Researcher: The target is a GTP-binding protein from Eubacteriales.

Target sequence: MAKKGITVGLNINNKSEDFNELMIELENLCSACDIDVVGSITQNAKQVNRAFYIGTGKVEEILNLIKKENIEIVIFYNELSTSQLKNLEEKLNCEIIDRTALILDIFAQRAKN

Starting minibinder: DEIEELERELDEAYRENRRLGRFRDERFRRLRENLEWMLEYIFRLIRRIRRFERRNRRNDIFYEDESRLARRLLRFLREELRELREEIRRQ

Predicted starting complex, target first:
Amino acid sequence: MAKKGITVGLNINNKSEDFNELMIELENLCSACDIDVVGSITQNAKQVNRAFYIGTGKVEEILNLIKKENIEIVIFYNELSTSQLKNLEEKLNCEIIDRTALILDIFAQRAKN
Amino acid sequence: DEIEELERELDEAYRENRRLGRFRDERFRRLRENLEWMLEYIFRLIRRIRRFERRNRRNDIFYEDESRLARRLLRFLREELRELREEIRRQ
């Protein structure tokens, strides 16, 4: 049974079209892992938020979407630190993974078969 | 120079996967195809890293993340190739 998810990405210094391509790649990876992506949230920024990677306003936006759509998993394009991952899990009360974890899981599954 | 090392290691992994395909064992065909998919994925990451280099973005967080990911995936893939080689040898 596919998990309902959303993708999240912080764009620093990329053209919008280039970043959109990266977010589409992330969605395709999610589909390969039986994640049903029902939305995508991006933020343009000059720097990373230390606590959450994304701005606190975006965190609130994501929380509202999680409650509204019963989101089970949030997938970040960007690599999250251990503390950022923990902070986001606590704030959002939702499974959080990043692209690195997703891709490593895909590789591990393909290596089995 | 760091990316050159990744490219050399990827090329070696491609050659190893092709060498293992010469044994024509159907039990390993699907796995080798999956490993080739992984090789192609890593190749695309390296191409993106080179694109960042051409745009003078070596100090960019995206360049650093992609480089770290490519290295981790290639390390994983090389270990899988080693294990496949040993499994084929036991047959």

Modeller: All structures and binding outcomes here are computed predictions, not measurements.

Researcher: The binder's D65, in helix 3, sits near the like-charged target residue E79. What does D65E do?

Modeller: It is predicted to be neutral, so the starting design remains the parent, the best design so far. The longer glutamate hydrogen bonds to target Y53, with no evident benefit.

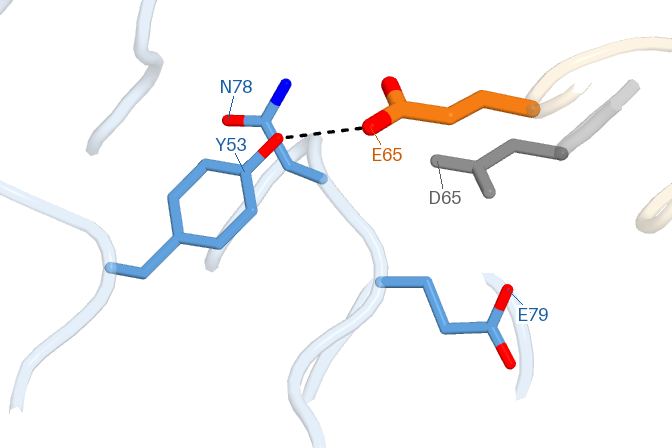
D65E beside target Y53, N78 and E79, with the old side chain gray, the new one orange and target residues blue. Throughout, dashed lines are the polar contacts of just the one model drawn; the text counts only contacts that most of the models share.

Researcher: Binder I61, also in helix 3, grazes target I12, V48 and Y53. How does I61V fare?

Modeller: It performs like the parent in silico and is not kept. Valine rests against target I12, and the missing methyl group appears dispensable.

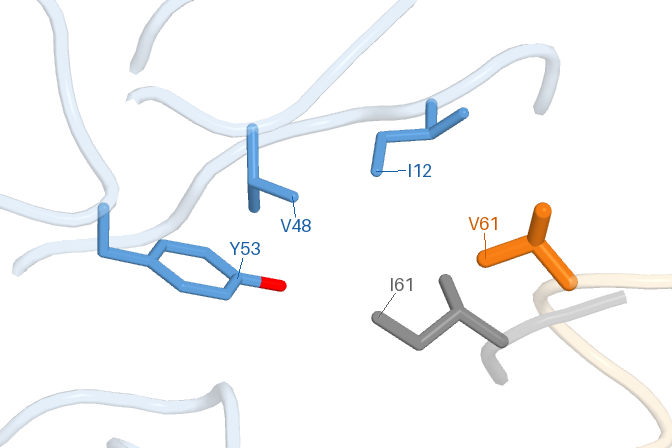
I61V with target I12, V48 and Y53.

Researcher: Binder L31 in helix 2 lies against target A111 and N113, while loop residue D60 brushes target I12 and N13. What about L31V+D60S?

Modeller: The pair is predicted to be neutral, and the parent stays. Neither new residue keeps a steady hold on the target. Elsewhere, binder F52 meets target N14, and binder R55 hydrogen bonds to target K15 through backbone, though their positive charges come close. Gains and losses may cancel.

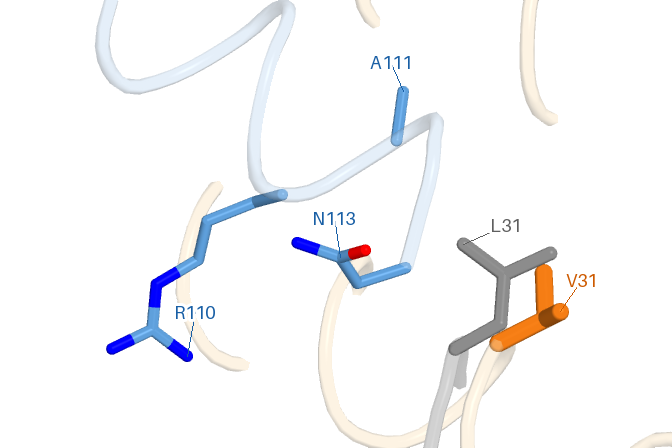
L31V with target R110, A111 and N113.

Researcher: E66, in binder helix 3, hydrogen bonds to target Y77 and forms a salt bridge with target R99. What happens with E66V?

Modeller: It underperforms severely in silico and is dropped. The binder cannot be placed reliably on the target. Valine can make neither polar interaction, which suggests that this site is an anchor.

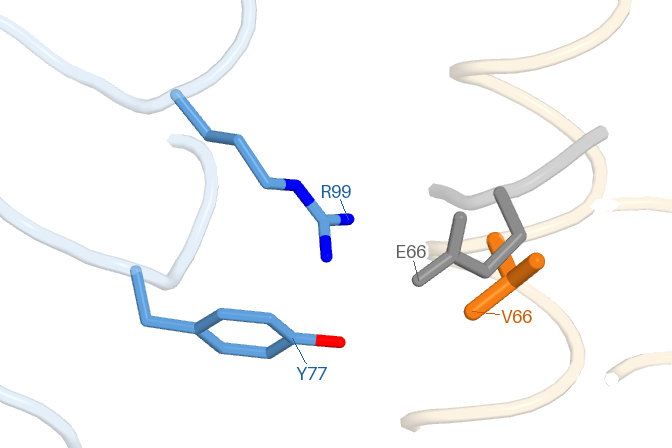
E66V with target Y77 and R99.

Researcher: Further along that helix, F76 covers target F107, A108 and A111. And F76L?

Modeller: The prediction is neutral, leaving the parent in place. Leucine retains only target F107, while binder W37 picks up target L29. A smaller hydrophobic side chain seems adequate here.

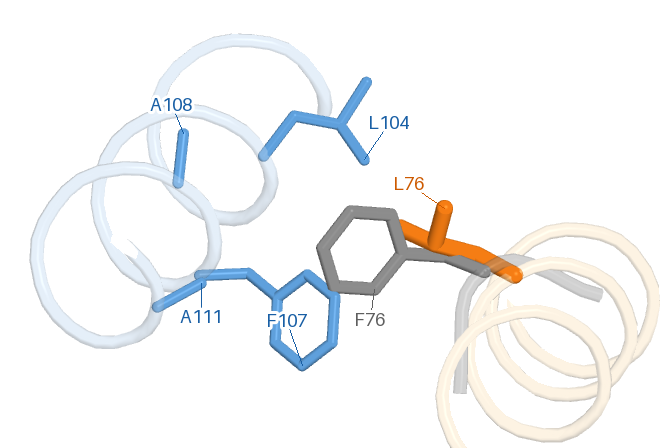
F76L with target L104, F107, A108 and A111.

Researcher: Y41, in binder helix 2, hydrogen bonds to target E25 and leans on target I103 and F107. What does Y41F give?

Modeller: This mutant outperforms the parent in silico and takes its place. Phenylalanine gives up the hydrogen bond, keeps target I103 and F107, and reaches target L29. In such nonpolar surroundings, the hydroxyl may cost more to strip of water than its bond repays.

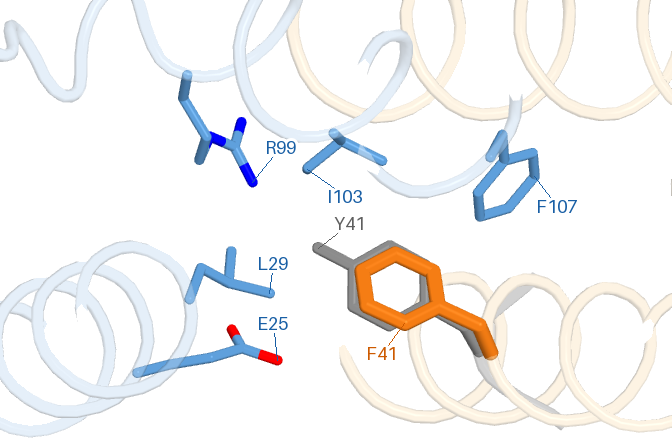
Y41F with target E25, L29, I103 and F107.

Researcher: In the same helix, M38 touches target F107, R110 and A111, and binder R55 pairs with target D18. How does M38W+R55E compare?

Modeller: It is predicted to be strongly deleterious and is discarded. The binder shifts, with W38 against target I103, I106 and F107, and binder E55 left without a partner. Despite some new contacts, binder R30, L31 and N34 lose interactions around target R110 to N113. Tryptophan's bulk, the charge reversal or both could be responsible.

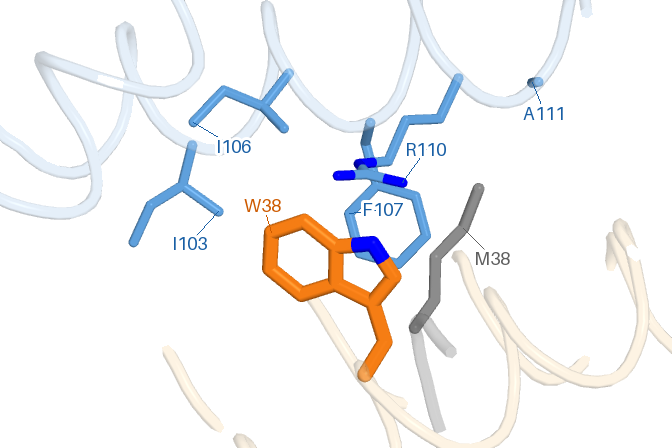
M38W with target I103, I106, F107, R110 and A111.

Researcher: Binder E80, in helix 3, rests on target A111. What comes of E80S?

Modeller: It is about level with the parent in silico and is not adopted. Serine only skims target A111, and binder R30 leaves target N113, so these contacts probably contribute little.

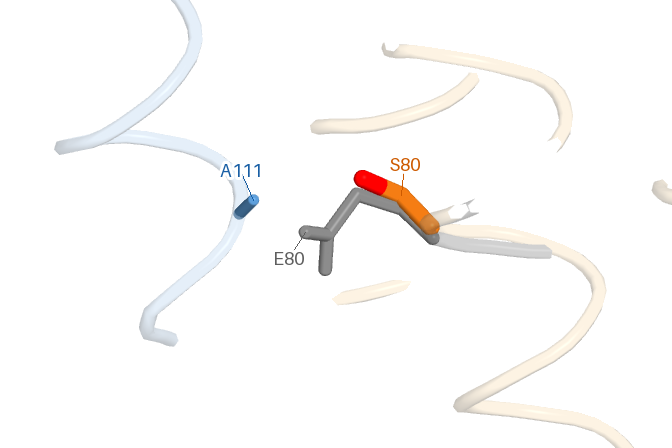
E80S with target A111.

Researcher: N34 in binder helix 2 lies along target R110, hydrogen bonding to its backbone and side chain. L69 in binder helix 3 sits on target T100. What about N34D+L69Q?

Modeller: The mutant underperforms by a wide margin in silico, so the parent stands. Binder D34 makes a salt bridge with target R110 but lacks the backbone bond, and binder Q69 hydrogen bonds to target R99. Binder R30, L31 and M38 also lose contacts. Losing asparagine's hydrogen bond donor or leucine's nonpolar surface could each hurt, and this pair cannot separate them.

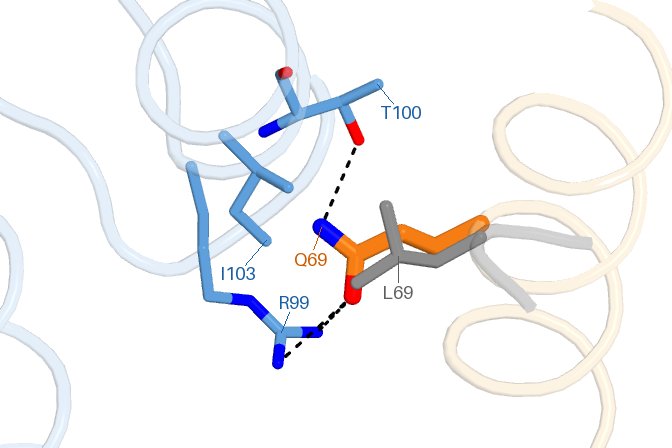
L69Q with target R99, T100 and I103.

Researcher: Binder L73, within helix 3, nestles among target I103, L104 and F107. What does L73P do?

Modeller: It is predicted to be highly deleterious and is set aside. No dependable binding arrangement emerges. Proline lacks the backbone amide hydrogen that a helix relies on, so it probably distorts helix 3 while also removing leucine's hydrophobic contacts.

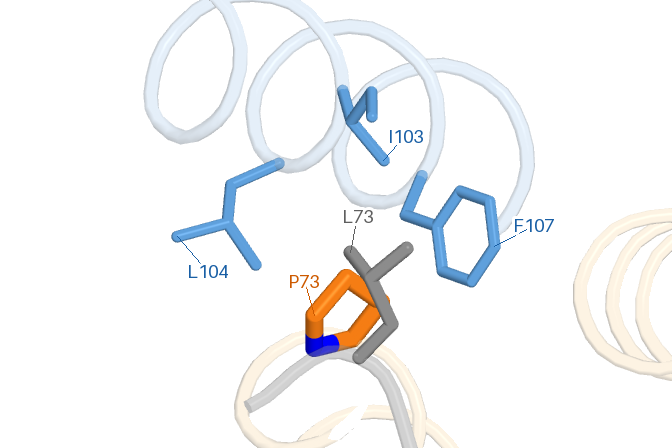
L73P with target I103, L104 and F107.

Researcher: L45, in binder helix 2, makes only glancing contact with target R99. How about L45E?

Modeller: That one underperforms in silico and is not retained. Glutamate forms a salt bridge with target R99, but binder R51 loses target E21, and binder F52 loses target D18 and L22. The new ion pair may not repay those losses and the cost of bringing a charge into the interface.

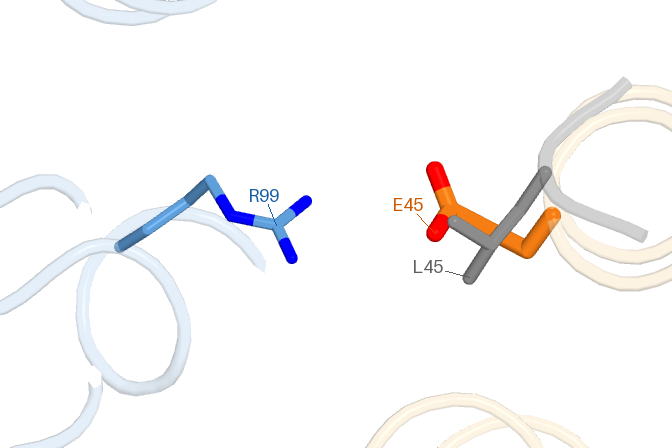
L45E with target R99.

Researcher: Binder R30, in helix 2, touches target N113, and binder E66 engages target Y77 and R99. What is the result of R30N+E66D?

Modeller: It is predicted to be beneficial and becomes the parent, with Y41F retained. Binder N30 hardly reaches target N113, and binder D66 keeps the salt bridge to target R99 without the bond to target Y77. Binder R57 gains hydrogen bonds to the target's N13 backbone and N14, and binder I61 meets target Y53, while binder R51 and F52 lose contacts. The shorter acid may let the nearby loop settle better, but neither mutation can be credited alone.

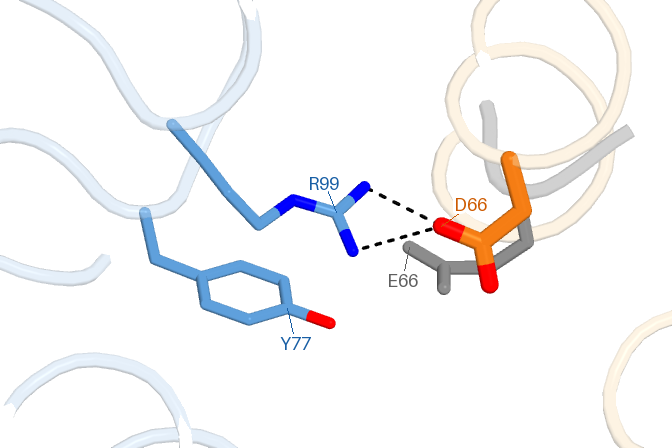
E66D with target Y77 and R99.

Researcher: Returning to binder F76, against target F107, A108 and A111, what does F76Y do?

Modeller: It underperforms the parent in silico and is left behind. Tyrosine keeps target F107 and A111 but loses A108. Leucine also loses that contact without a penalty in the earlier parent, so the likelier problem is a hydroxyl beside a nonpolar patch.

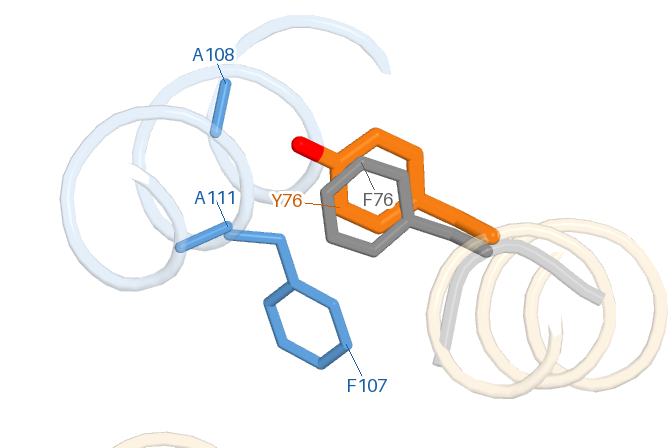
F76Y with target F107, A108 and A111.

Researcher: R85, late in binder helix 3, has no lasting contact with the target. And R85L?

Modeller: The mutation is predicted to be deleterious, and the parent is unchanged. Leucine does not engage the target either. Binder I61 moves from target Y53 to I12, binder L77 meets target F107, and binder L31 and R57 lose contacts. The contacts offer no clear explanation for this distant effect.

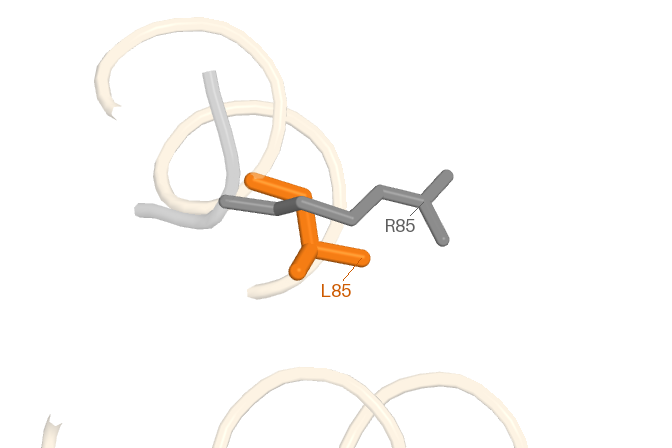
R85L, with no target residue near enough to draw.

Researcher: R48, in binder helix 2, touches target L22, pairs with target E25 and sits near the positive target R99. What happens with R48K?

Modeller: It roughly matches the parent in silico and is not carried forward. Lysine reproduces the same interactions, suggesting that a long, positive side chain suffices.

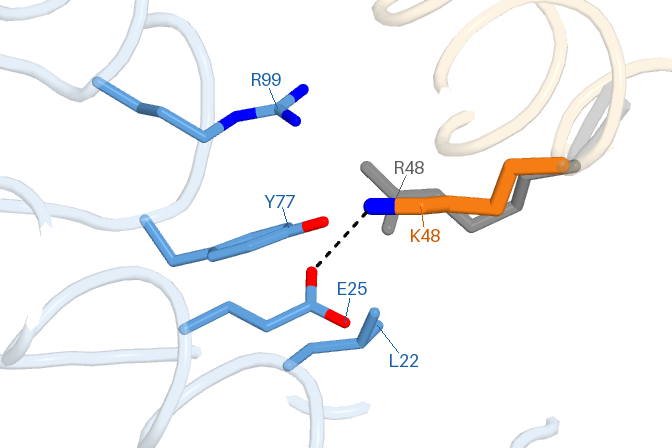
R48K with target L22, E25, Y77 and R99.

Researcher: Binder L31 now rests on target A111, and binder L69 on target T100. How does L31W+L69V do?

Modeller: It underperforms heavily in silico and is rejected. Binder W31 finds no stable contact, while binder V69 lies against target E79 and R99 instead. Helix 2 contacts rearrange, with binder N34 and L35 gaining target F107, binder F41 losing it, and binder M38 leaving target R110 and A111. Either the bulky tryptophan or the short, branched valine might upset the fit.

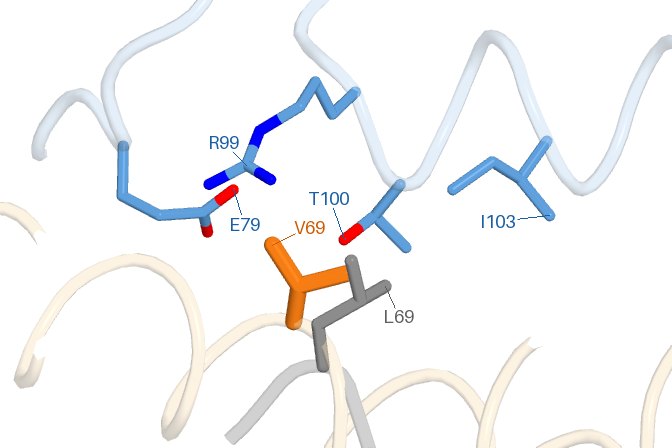
L69V with target E79, R99, T100 and I103.

Researcher: What about L69N alone, replacing that same leucine on target T100?

Modeller: It is predicted to be strongly deleterious, so leucine stays. Asparagine hydrogen bonds to target T100, and binder I61 loses target Y53. A polar bond apparently cannot replace leucine's nonpolar shape. That also fits the mutants carrying glutamine or valine here, although each has a second mutation.

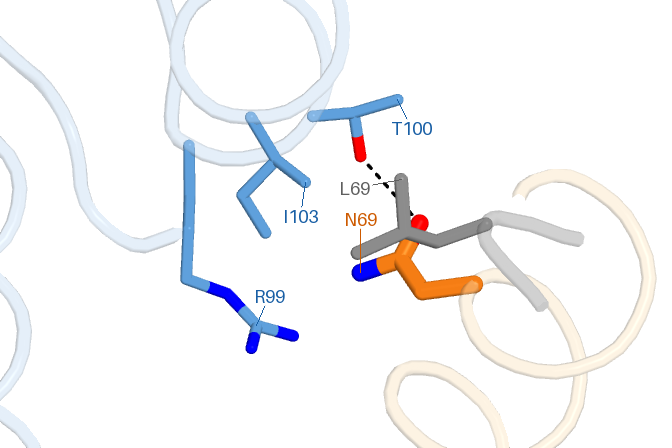
L69N with target R99, T100 and I103.

Researcher: In binder helix 3, F62 sits among target I12, F19, L22 and Y77. Binder D65 touches target E79 and hydrogen bonds to its backbone, despite their like charges. What does F62P+D65E give?

Modeller: The pair underperforms in silico and is not taken up. Proline reaches only target I12. Binder E65 stays against target E79 but bonds to target Y53, and binder I61 moves from target Y53 to I12. Since D65E alone is neutral in the starting design, the lost aromatic ring is the likelier cause.

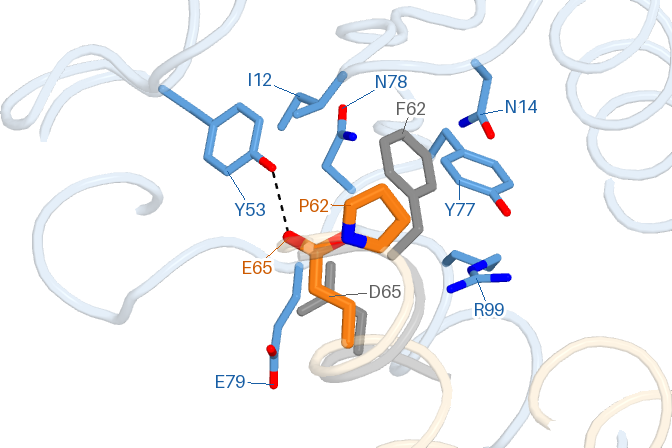
F62P+D65E with target I12, Y53, Y77 and E79.

Researcher: And F62G, replacing the ring that meets target I12, F19, L22 and Y77?

Modeller: The prediction is deleterious, and the parent is kept. Glycine makes no persistent target contact, and binder I61 again trades target Y53 for I12. The hydrophobic pocket is probably left unfilled, and glycine may also loosen the helix.

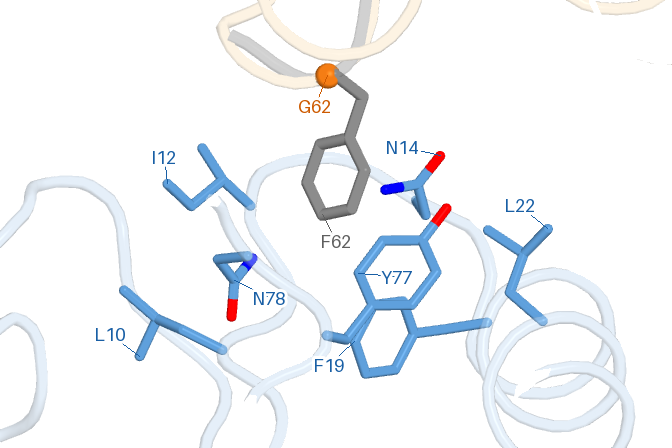
F62G with target I12, F19, L22 and Y77.

Researcher: Which design is best overall?

Modeller: The one carrying R30N+Y41F+E66D, which outperforms the starting design in silico and has a confidently predicted interface.

Final sequence: DEIEELERELDEAYRENRRLGRFRDERFRNLRENLEWMLEFIFRLIRRIRRFERRNRRNDIFYEDDSRLARRLLRFLREELRELREEIRRQ

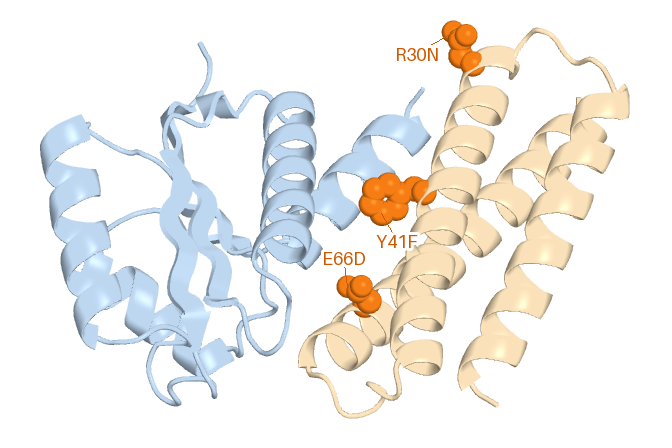
The final complex, with the target pale blue, the binder pale orange and the side chains that differ from the start as orange spheres.

Researcher: What does this target want from a binder?

Modeller: The predictions favor a nonpolar face over the target helix running through T100, I103, F107 and A111. Binder W37, M38, F41, I42, L69, L73 and F76 supply it. Phenylalanine is preferred to tyrosine at binder positions 41 and 76, and leucine is favored at 69. Binder F62 adds a large hydrophobic ring among target I12, F19, L22 and Y77.

They also favor an acid at binder position 66 facing target R99, with aspartate in the best design. That design retains hydrogen bonds from binder N34 to target R110 and from binder R57 to target N13 and N14. Binder R68 pairs with target E79, and either arginine or lysine at binder position 48 serves target E25. Binder positions 61, 65 and 80 tolerate the modest changes tried.

The predictions argue against proline at binder position 73, valine at 66, an acid at 45, removing the ring at 62 and trading L69 for a hydrogen bond. Tryptophan at 31 or 38 is suspect, though seen only in double mutants, and even a position away from the target, such as 85, is not necessarily free to change.